What does it take to grip a surface that is greasy in the middle and polar around the rim? A binder has to lay oil-loving side chains over the middle, yet every polar group it buries along the way needs a partner, or burying it costs energy. That is the problem posed by this site on a DUF1292 domain-containing protein from Ezakiella, shown here as a sequence that may be only one domain of it.

Target: MPESLAVFNESGEATNYLVQARFDLNGQEYIAISSAEDLSDELLFLRVEIDGSGNTIYTEPFPMETRKLEEKYKSIKKLLN

The greasy part comes from strand residues such as L5, V7, F8, L46, I57 and Y58. Around them sit polar or acidic residues: N9, E10, D51, S53, N55 and E60. The binder is a nanobody, a single antibody domain that makes contact mostly through its CDR loops. Residues are numbered sequentially along each chain.

Starting binder: QVQLVESGGGLVQPGGSLRLSCAASGFLLRRKFVSWVRQAPGEGFEWVSSISTSGTVKDGDSAKGRFTTSRDDAKNTLYLQMSNLQPEDTGVYYCATGSASSKYIYLDSWGQGTQVTVSS

This is the structural model for those sequences.
């Protein structure tokens, strides 16, 4: 099954995302996600960490990181084609 | 390895009560951020409540005053006690694990769900 992630906002409403890629950049793990609800081309990136108990923690990257993450993702997609 | 199994759903009349259970295996619930989520037919997911690793419960608007979330660490089981059920509470109820930031709740590991139907 494709990997997915539900993200709930402050109102308790969810957007479902599909995980398009999982990759490392400079020793930090990230995932690229896109909305599963509409065929939007918009990608979002989340920083991924595993804590000492094995729990996955997701956080938003800084805005300055986004360009490098997009470049890395495009590189990965190109190799798969 | 990691598994969540919901149970306790069923058909009830408006005003009725149900207790849902979520049994976890392969990990300890007390070490995870755990949530109840529901989905009405044709609708998106709605967050119902969460319990933190410290045992602090937070309720969504739909649960406030009517639903009580608890965790039994010895049985590794999460519960949702629902009272005064109304037709708009109809849906599939899931337990799920994940994490929370200051802005968002992220859920990536789900049970199969249990159906709750409130019918007049």
């Amino acid at each position: 099954m494709p990997e997915s992630l539900a993200v709930f906002n402050e109102s308790g409403e969810a957007t479902n995302y599909l995980v398009q890629a999982r990759f490392d950049l400079n020793g930090q793990e990230y995932i690229a996600i896109s909305s599963a609800e509409d065929l939007s081309d918009e990608l979002l990136f989340l920083r991924v960490e595993i804590d000492g108990s094995g729990n996955t923690i997701y956080t938003e990257p800084f805005p300055m990181e986004t360009r490098k993450l997009e470049e890395k993702y495009k590189s990965i997609k190109k190799l798969l084609n | 390895q990691v598994q969540l199994v919901e149970s306790g759903g069923g058909l009830v009349q408006p005003g009725g009560s149900l207790r849902l259970s979520c049994a976890a295996s392969g990990f300890l619930l007390r070490r995870k951020f755990v949530s109840w989520v529901r989905q009405a037919p044709g609708e998106g997911f709605e967050w119902v409540s969460s319990i933190s690793t410290s045992g602090t419960v937070k309720d969504g608007d739909s649960a406030k005053g009517r639903f009580t979330t608890s965790r039994d660490d010895a049985k590794n089981t999460l519960y949702l006690q629902m009272s005064n059920l109304q037709p708009e509470d109809t849906g599939v109820y899931y337990c799920a694990t994940g994490s929370a930031s200051s802005k968002y709740i992220y859920l990536d590991s789900w049970g199969q769900g249990t159906q709750v139907t409130v019918s007049s």

All structures and binding changes here are computed by a model that scores predicted interfaces; none of them is measured.

In the starting model, the binder's CDR3 runs along the target's first strand. I105 and L107 pair backbone to backbone with the target's F8 and A6, and both side chains rest on F8. Y106 covers L5, V7, L46 and Y58. Framework residues V37, F45 and W47 add to the cover on F8, while R31 and K32 in CDR1 reach N55. This is the first baseline, and each trial mutates the best design so far.

What do R31H, K32N and Y104H, made together, do to affinity for the target? They lower it, the model predicts. H31 keeps the backbone hydrogen bond to N55, and N32 keeps a hydrogen bond there but loses its packing. At 104, tyrosine rests on V7 and N9; histidine keeps V7, loses N9 and gains a hydrogen bond to E60. The smaller ring may cover too little, though three mutations at once leave the cause open.

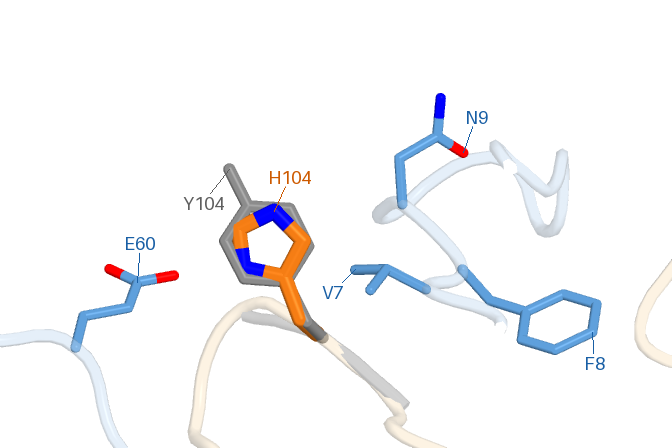
Y104H in close-up, with the old side chain in gray, the new one in orange and the target's V7, F8, N9 and E60 in blue. Dashes in these pictures mark polar contacts in a single prediction; some don't hold up in repeat predictions, and the text doesn't count them.

What consequence does S99G have for binding? Binding becomes much weaker, by prediction. In the baseline, S99 in CDR3 sits against the target's I57. Glycine has no side chain to put there, and the model no longer finds a placement it trusts. Glycine also makes a loop more flexible, which may add to the loss.

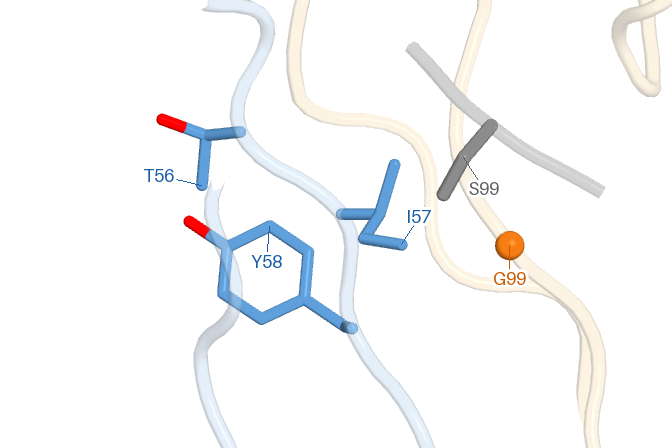
S99G in close-up, with the target's T56, I57 and Y58.

Would S99Y, at the same position, tighten or loosen the grip? Loosen it, and by a lot, the model expects. The contact between S99 and I57 again has no reliable replacement. Tyrosine is far bulkier than serine, so the likely problem is room.

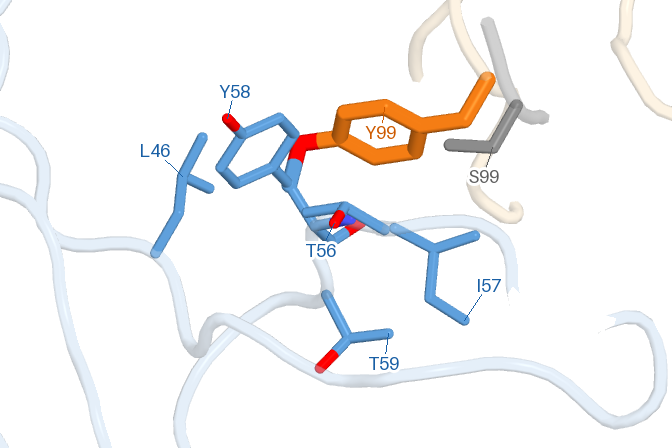
S99Y in close-up, with the target's L46, T56, I57, Y58 and T59.

Do K32R and Y104E undermine what the baseline already does well? Yes, badly, according to the prediction. K32 bonds to and packs on N55, Y104 covers V7 and N9, and neither replacement settles into a dependable position. Glutamate puts a negative charge where a ring lay on greasy V7, a plausible reason for the drop, but the two mutations are not separated.

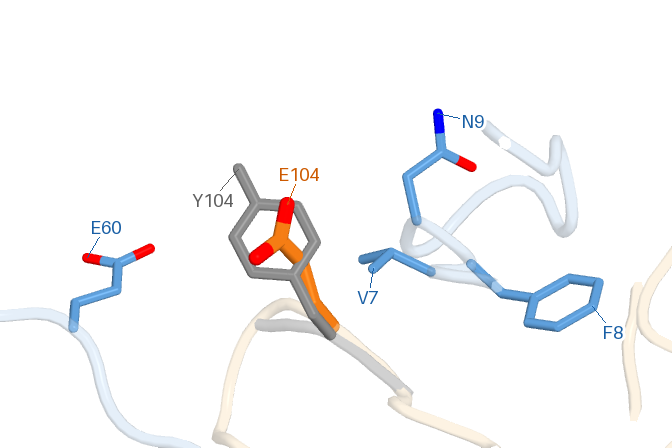
Y104E in close-up, with the target's V7, F8, N9 and E60.

What is the binding consequence of Y104G, I105H and L107F together? Decline, and a large one in the model's ranking. All three sit on the stretch of CDR3 that lines up with the target's first strand. I105 and L107 supply backbone pairing as well as cover for F8, and the variant's contacts can't be placed with confidence. A polar histidine is a poor match for F8's greasy ring, but any of the three could be to blame.

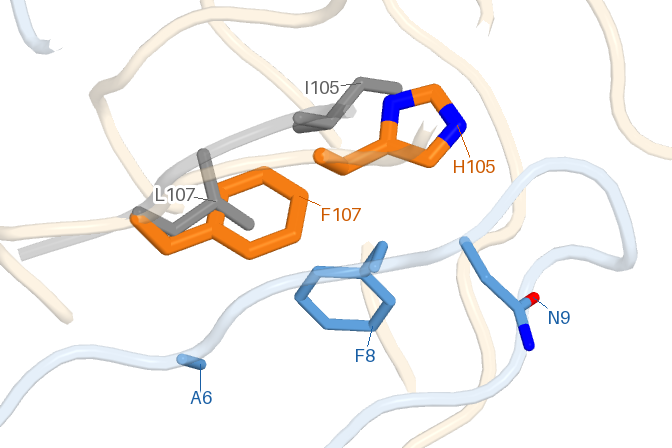
L107F and I105H in close-up, the variant laid onto the earlier design's pose, with the target's A6, F8 and N9.

What do R31E and K103A do to affinity? They lower it, the model predicts. The contacts hardly show why: E31 keeps the backbone hydrogen bond to N55, and residue 103 has only a glancing touch on F8, N9 and E10 before and after. Losing lysine's positive charge near acidic E10 may matter, but that is a guess, and the pair is not split.

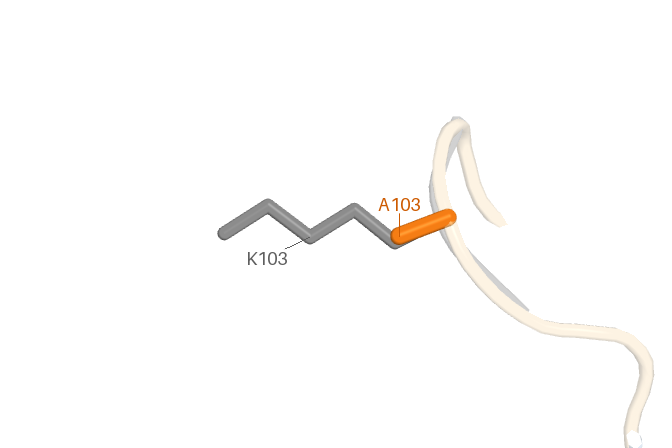
K103A in close-up, where no target residue is close enough to be drawn.

What consequence do R31Q and D108Q have for binding? It becomes weaker, by prediction. R31 starts with its backbone bond to N55, and D108 with a hydrogen bond to Y58 and packing against it. Neither glutamine gets a clear position in the model. Glutamine is longer than aspartate and uncharged, so it may not take over the contact with Y58, but the trial can't say which mutation does the harm.

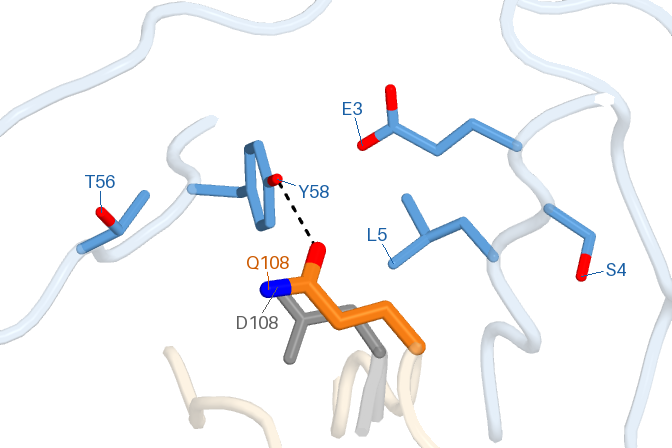
D108Q in close-up, with the target's E3, S4, L5, T56 and Y58.

Would K103Y and Y104T tighten or loosen the grip? Loosen it considerably, the model expects. K103 contributes little direct contact, whereas Y104 covers V7 and N9. Threonine is much smaller than tyrosine and probably can't cover the same area. The new tyrosine next door doesn't find a convincing position either, and its share of the loss is unknown.

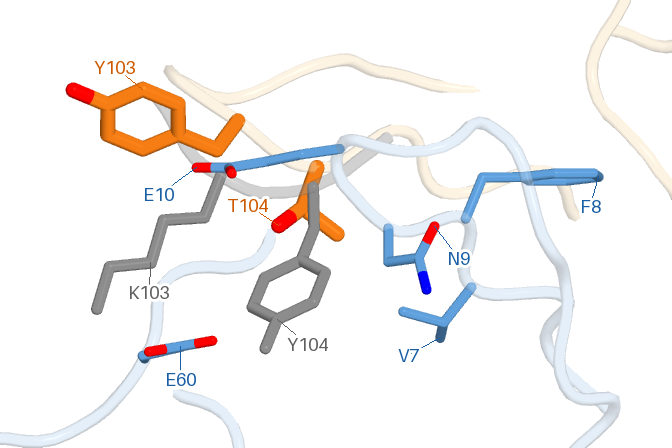
Y104T and K103Y in close-up, with the target's V7, F8, N9, E10 and E60.

Does K32G undermine what the baseline does well? No, it keeps pace; the predicted binding is about the same. Lysine's hydrogen bond to N55 and its packing there shrink to a faint touch. Since nothing else is mutated, K32's contacts with N55 seem to be worth little in this design. The baseline stays as it is.

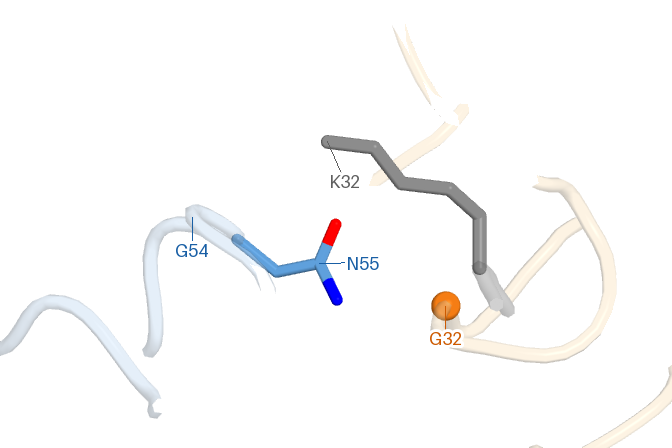
K32G in close-up, with the target's G54 and N55.

What is the binding consequence of V34T with T53P? Decline, in the model's view. Neither residue has a steady contact with the target, before or after. The one recorded change is elsewhere: F45 stops packing on the target's N16. Proline stiffens a backbone, so T53P may shift the binder's own shape, but the contacts don't settle it.

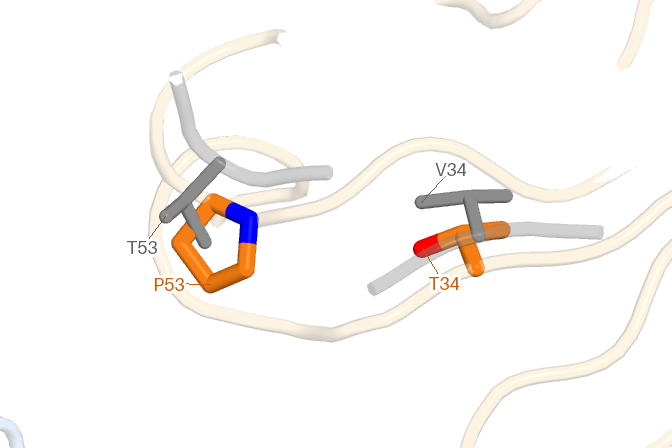
T53P and V34T in close-up, where no target residue is close enough to be drawn.

What do Y106F and L107F do to affinity? They lower it sharply, the model predicts. Y106 spans L5, V7, L46 and Y58, while L107 pairs with A6 and rests on F8. With both changed, the model loses its confident view of this region. The first mutation removes only a hydroxyl and the second adds a bulky ring, so crowding at 107 is a reasonable suspicion, but not an isolated one.

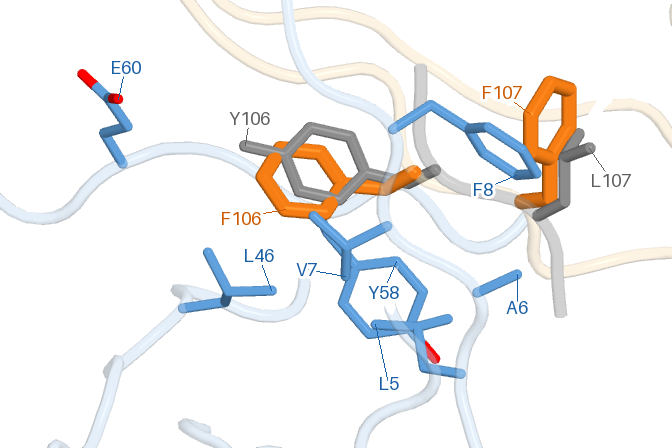
Y106F and L107F in close-up, with the target's L5, A6, V7, F8, L46, Y58 and E60.

What consequence do R31L, L107M and D108V have for binding? Binding becomes much weaker, by prediction. The baseline's links to N55, A6, F8 and Y58 all lack a trustworthy counterpart in the variant. Leucine and valine can't form side-chain hydrogen bonds, so D108's bond to Y58 can't be replaced in kind. Which of the three mutations matters most stays unknown.

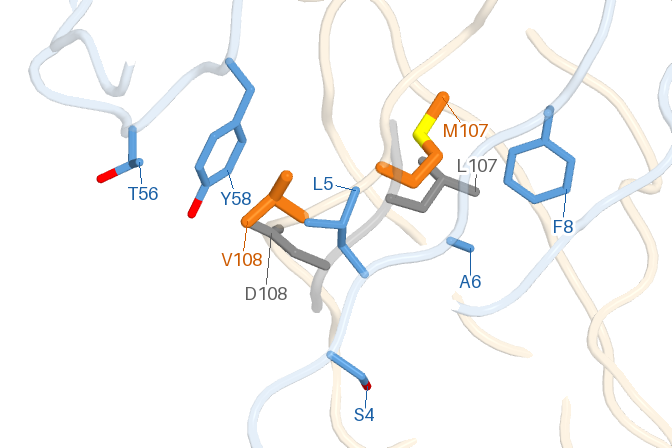
L107M and D108V in close-up, with the target's S4, L5, A6, F8, T56 and Y58.

Would Y106M tighten or loosen the grip? Loosen it, with a large predicted loss. This mutation stands alone, so the loss belongs to position 106. Tyrosine's ring lies across L5, V7, L46 and Y58. Methionine is greasy too, but it is a thin, flexible chain and probably can't cover that patch as a flat ring does.

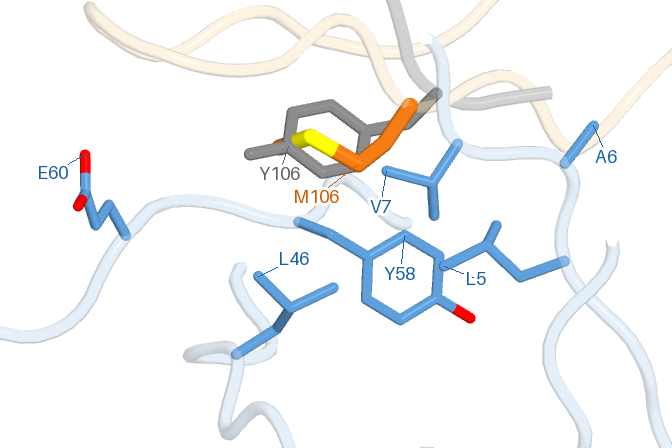
Y106M in close-up, with the target's L5, A6, V7, L46, Y58 and E60.

Does R31N undermine what the baseline already does well? No, it builds on it: binding is predicted to be stronger, and N31 joins the baseline. The backbone hydrogen bond to N55 survives, and the asparagine side chain now packs on S53. Y106 also gains contact with E60. A short, polar side chain probably suits this polar edge better than long, charged arginine.

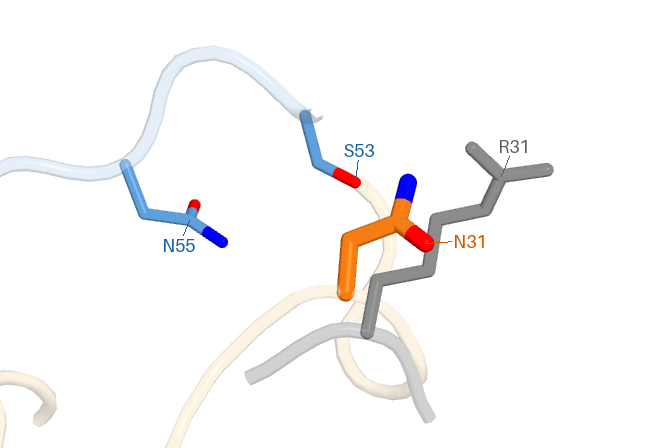
R31N in close-up, with the target's S53 and N55.

What is the binding consequence of N31E, L107I and D108W? Improvement, the model predicts, and all three are carried forward. E31 trades its earlier contacts for a side-chain hydrogen bond to S53. I107 keeps L107's pairing with A6 and its place on F8. W108 gives up the hydrogen bond to Y58 but packs on L5, I57 and Y58, where a large aromatic side chain can cover more greasy surface. Nearby, K32 forms a salt bridge with D51 and S101 packs on E60, while S99 loses I57 and Y106 loses L5. The trial doesn't divide the credit.

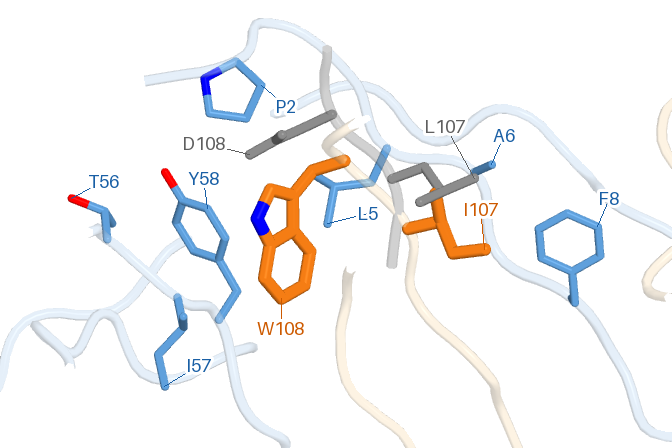
D108W and L107I in close-up, with the target's P2, L5, A6, F8, T56, I57 and Y58.

What do F27H and S101Y do to affinity? They lower it greatly, by prediction. Position 27 only grazes N55 either way. S101 hydrogen-bonds to E60 and packs on it; Y101 packs on T59 and E60 but loses the bond. S102 picks up a bond to E60 and K103 reaches E10, so the contact list alone doesn't explain so large a drop. Tyrosine's bulk may strain the loop.

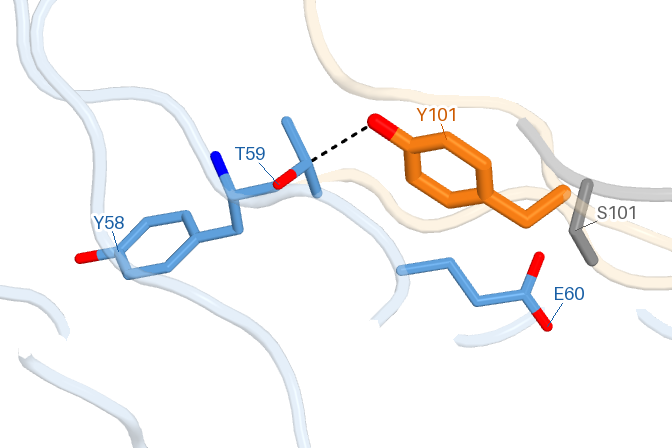
S101Y in close-up, with the target's Y58, T59 and E60.

What consequence do S101N, S102Q and Y106N have for binding? It becomes much weaker, the model predicts. In the baseline, S101 and Y106 both hydrogen-bond to E60, and Y106 also packs on V7 and L46. No clear contacts emerge for the replacements. Asparagine at 106 is small and polar, a poor stand-in for a ring on greasy residues, though the other two mutations may share the blame.

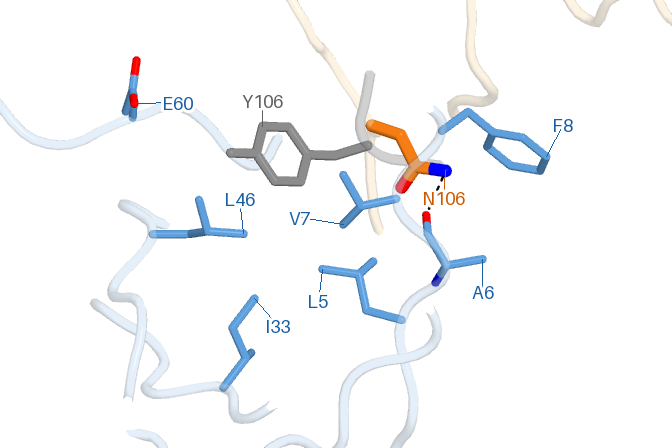
Y106N in close-up, with the target's L5, A6, V7, F8, I33, L46 and E60.

Would S101T tighten or loosen the grip? Loosen it, and heavily, the model expects. Threonine keeps serine's hydroxyl and adds one methyl group, yet the contact with E60 is no longer placed with any certainty. Because the mutation is alone, the loss points to position 101 itself. Even that little extra bulk may be too much here.

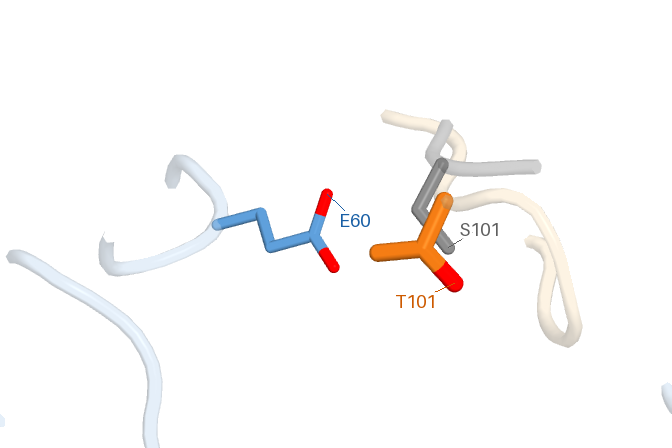
S101T in close-up, with the target's E60.

Do E31N and K32S undermine what the baseline does well? No, they build on it: the model predicts stronger binding, and both become part of the baseline. N31 keeps the side-chain hydrogen bond to S53 and adds packing on G52. S32 gives up lysine's salt bridge and barely reaches D51. L28 gains a backbone hydrogen bond to S53, and S99 now packs on T59. Dropping glutamate's negative charge close to acidic D51 may help, but the two mutations are not separated.

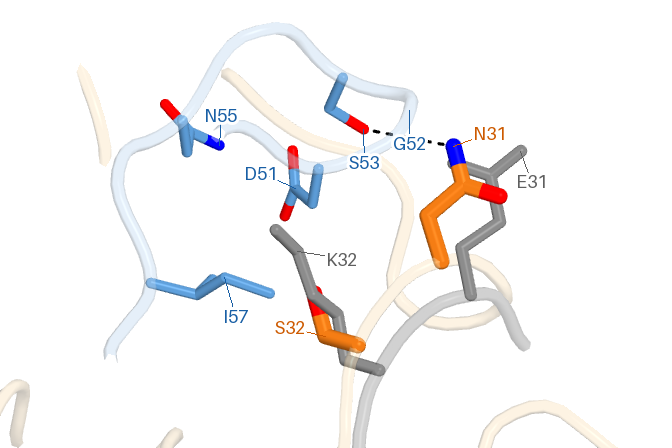
E31N and K32S in close-up, with the target's D51, G52, S53, N55 and I57.

That variant is the overall best, predicted to bind far better than the start. It differs from the starting binder by R31N, K32S, L107I and D108W.

Best design: QVQLVESGGGLVQPGGSLRLSCAASGFLLRNSFVSWVRQAPGEGFEWVSSISTSGTVKDGDSAKGRFTTSRDDAKNTLYLQMSNLQPEDTGVYYCATGSASSKYIYIWSWGQGTQVTVSS

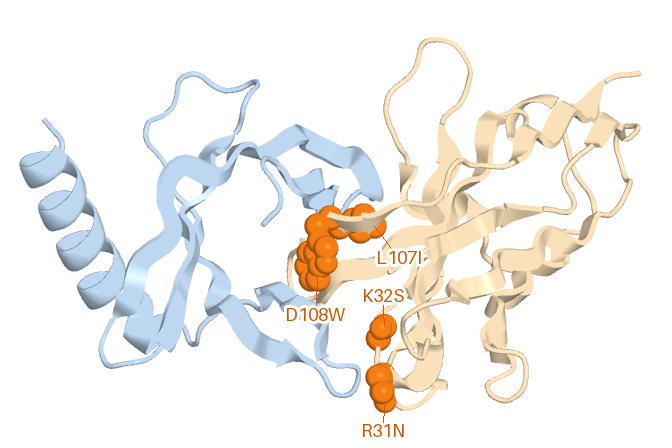
The whole final complex, with the target in pale blue, the binder in pale orange and the side chains that differ from the start as orange spheres.

So what does this target want from a binder? The predictions favor a CDR3 that pairs with the first strand and covers its greasy face. Position 106 should stay tyrosine: methionine alone costs a lot, and the phenylalanine and asparagine variants also fall, though in company. Position 108 appears to welcome a broad aromatic: tryptophan arrives in a winning trio, while glutamine and valine appear only in losing sets. At 107, isoleucine keeps leucine's contacts and sits in that same winning trio; phenylalanine and methionine occur only in losing combinations. Keep I105 and Y104 as well, with more caution, since neither is ever tested alone.

Positions 99 and 101 favor serine. Glycine and tyrosine both fail at 99, and even threonine fails at 101, so avoid adding bulk at either.

At the polar edge, position 31 favors asparagine, which improves the prediction alone and again alongside K32S. Position 32 is tolerant: glycine changes little, and serine fits in the best design, so a salt bridge to D51 isn't essential. Finally, treat residues that don't touch the target with care, because V34T with T53P is predicted to weaken binding without changing any direct contact of its own.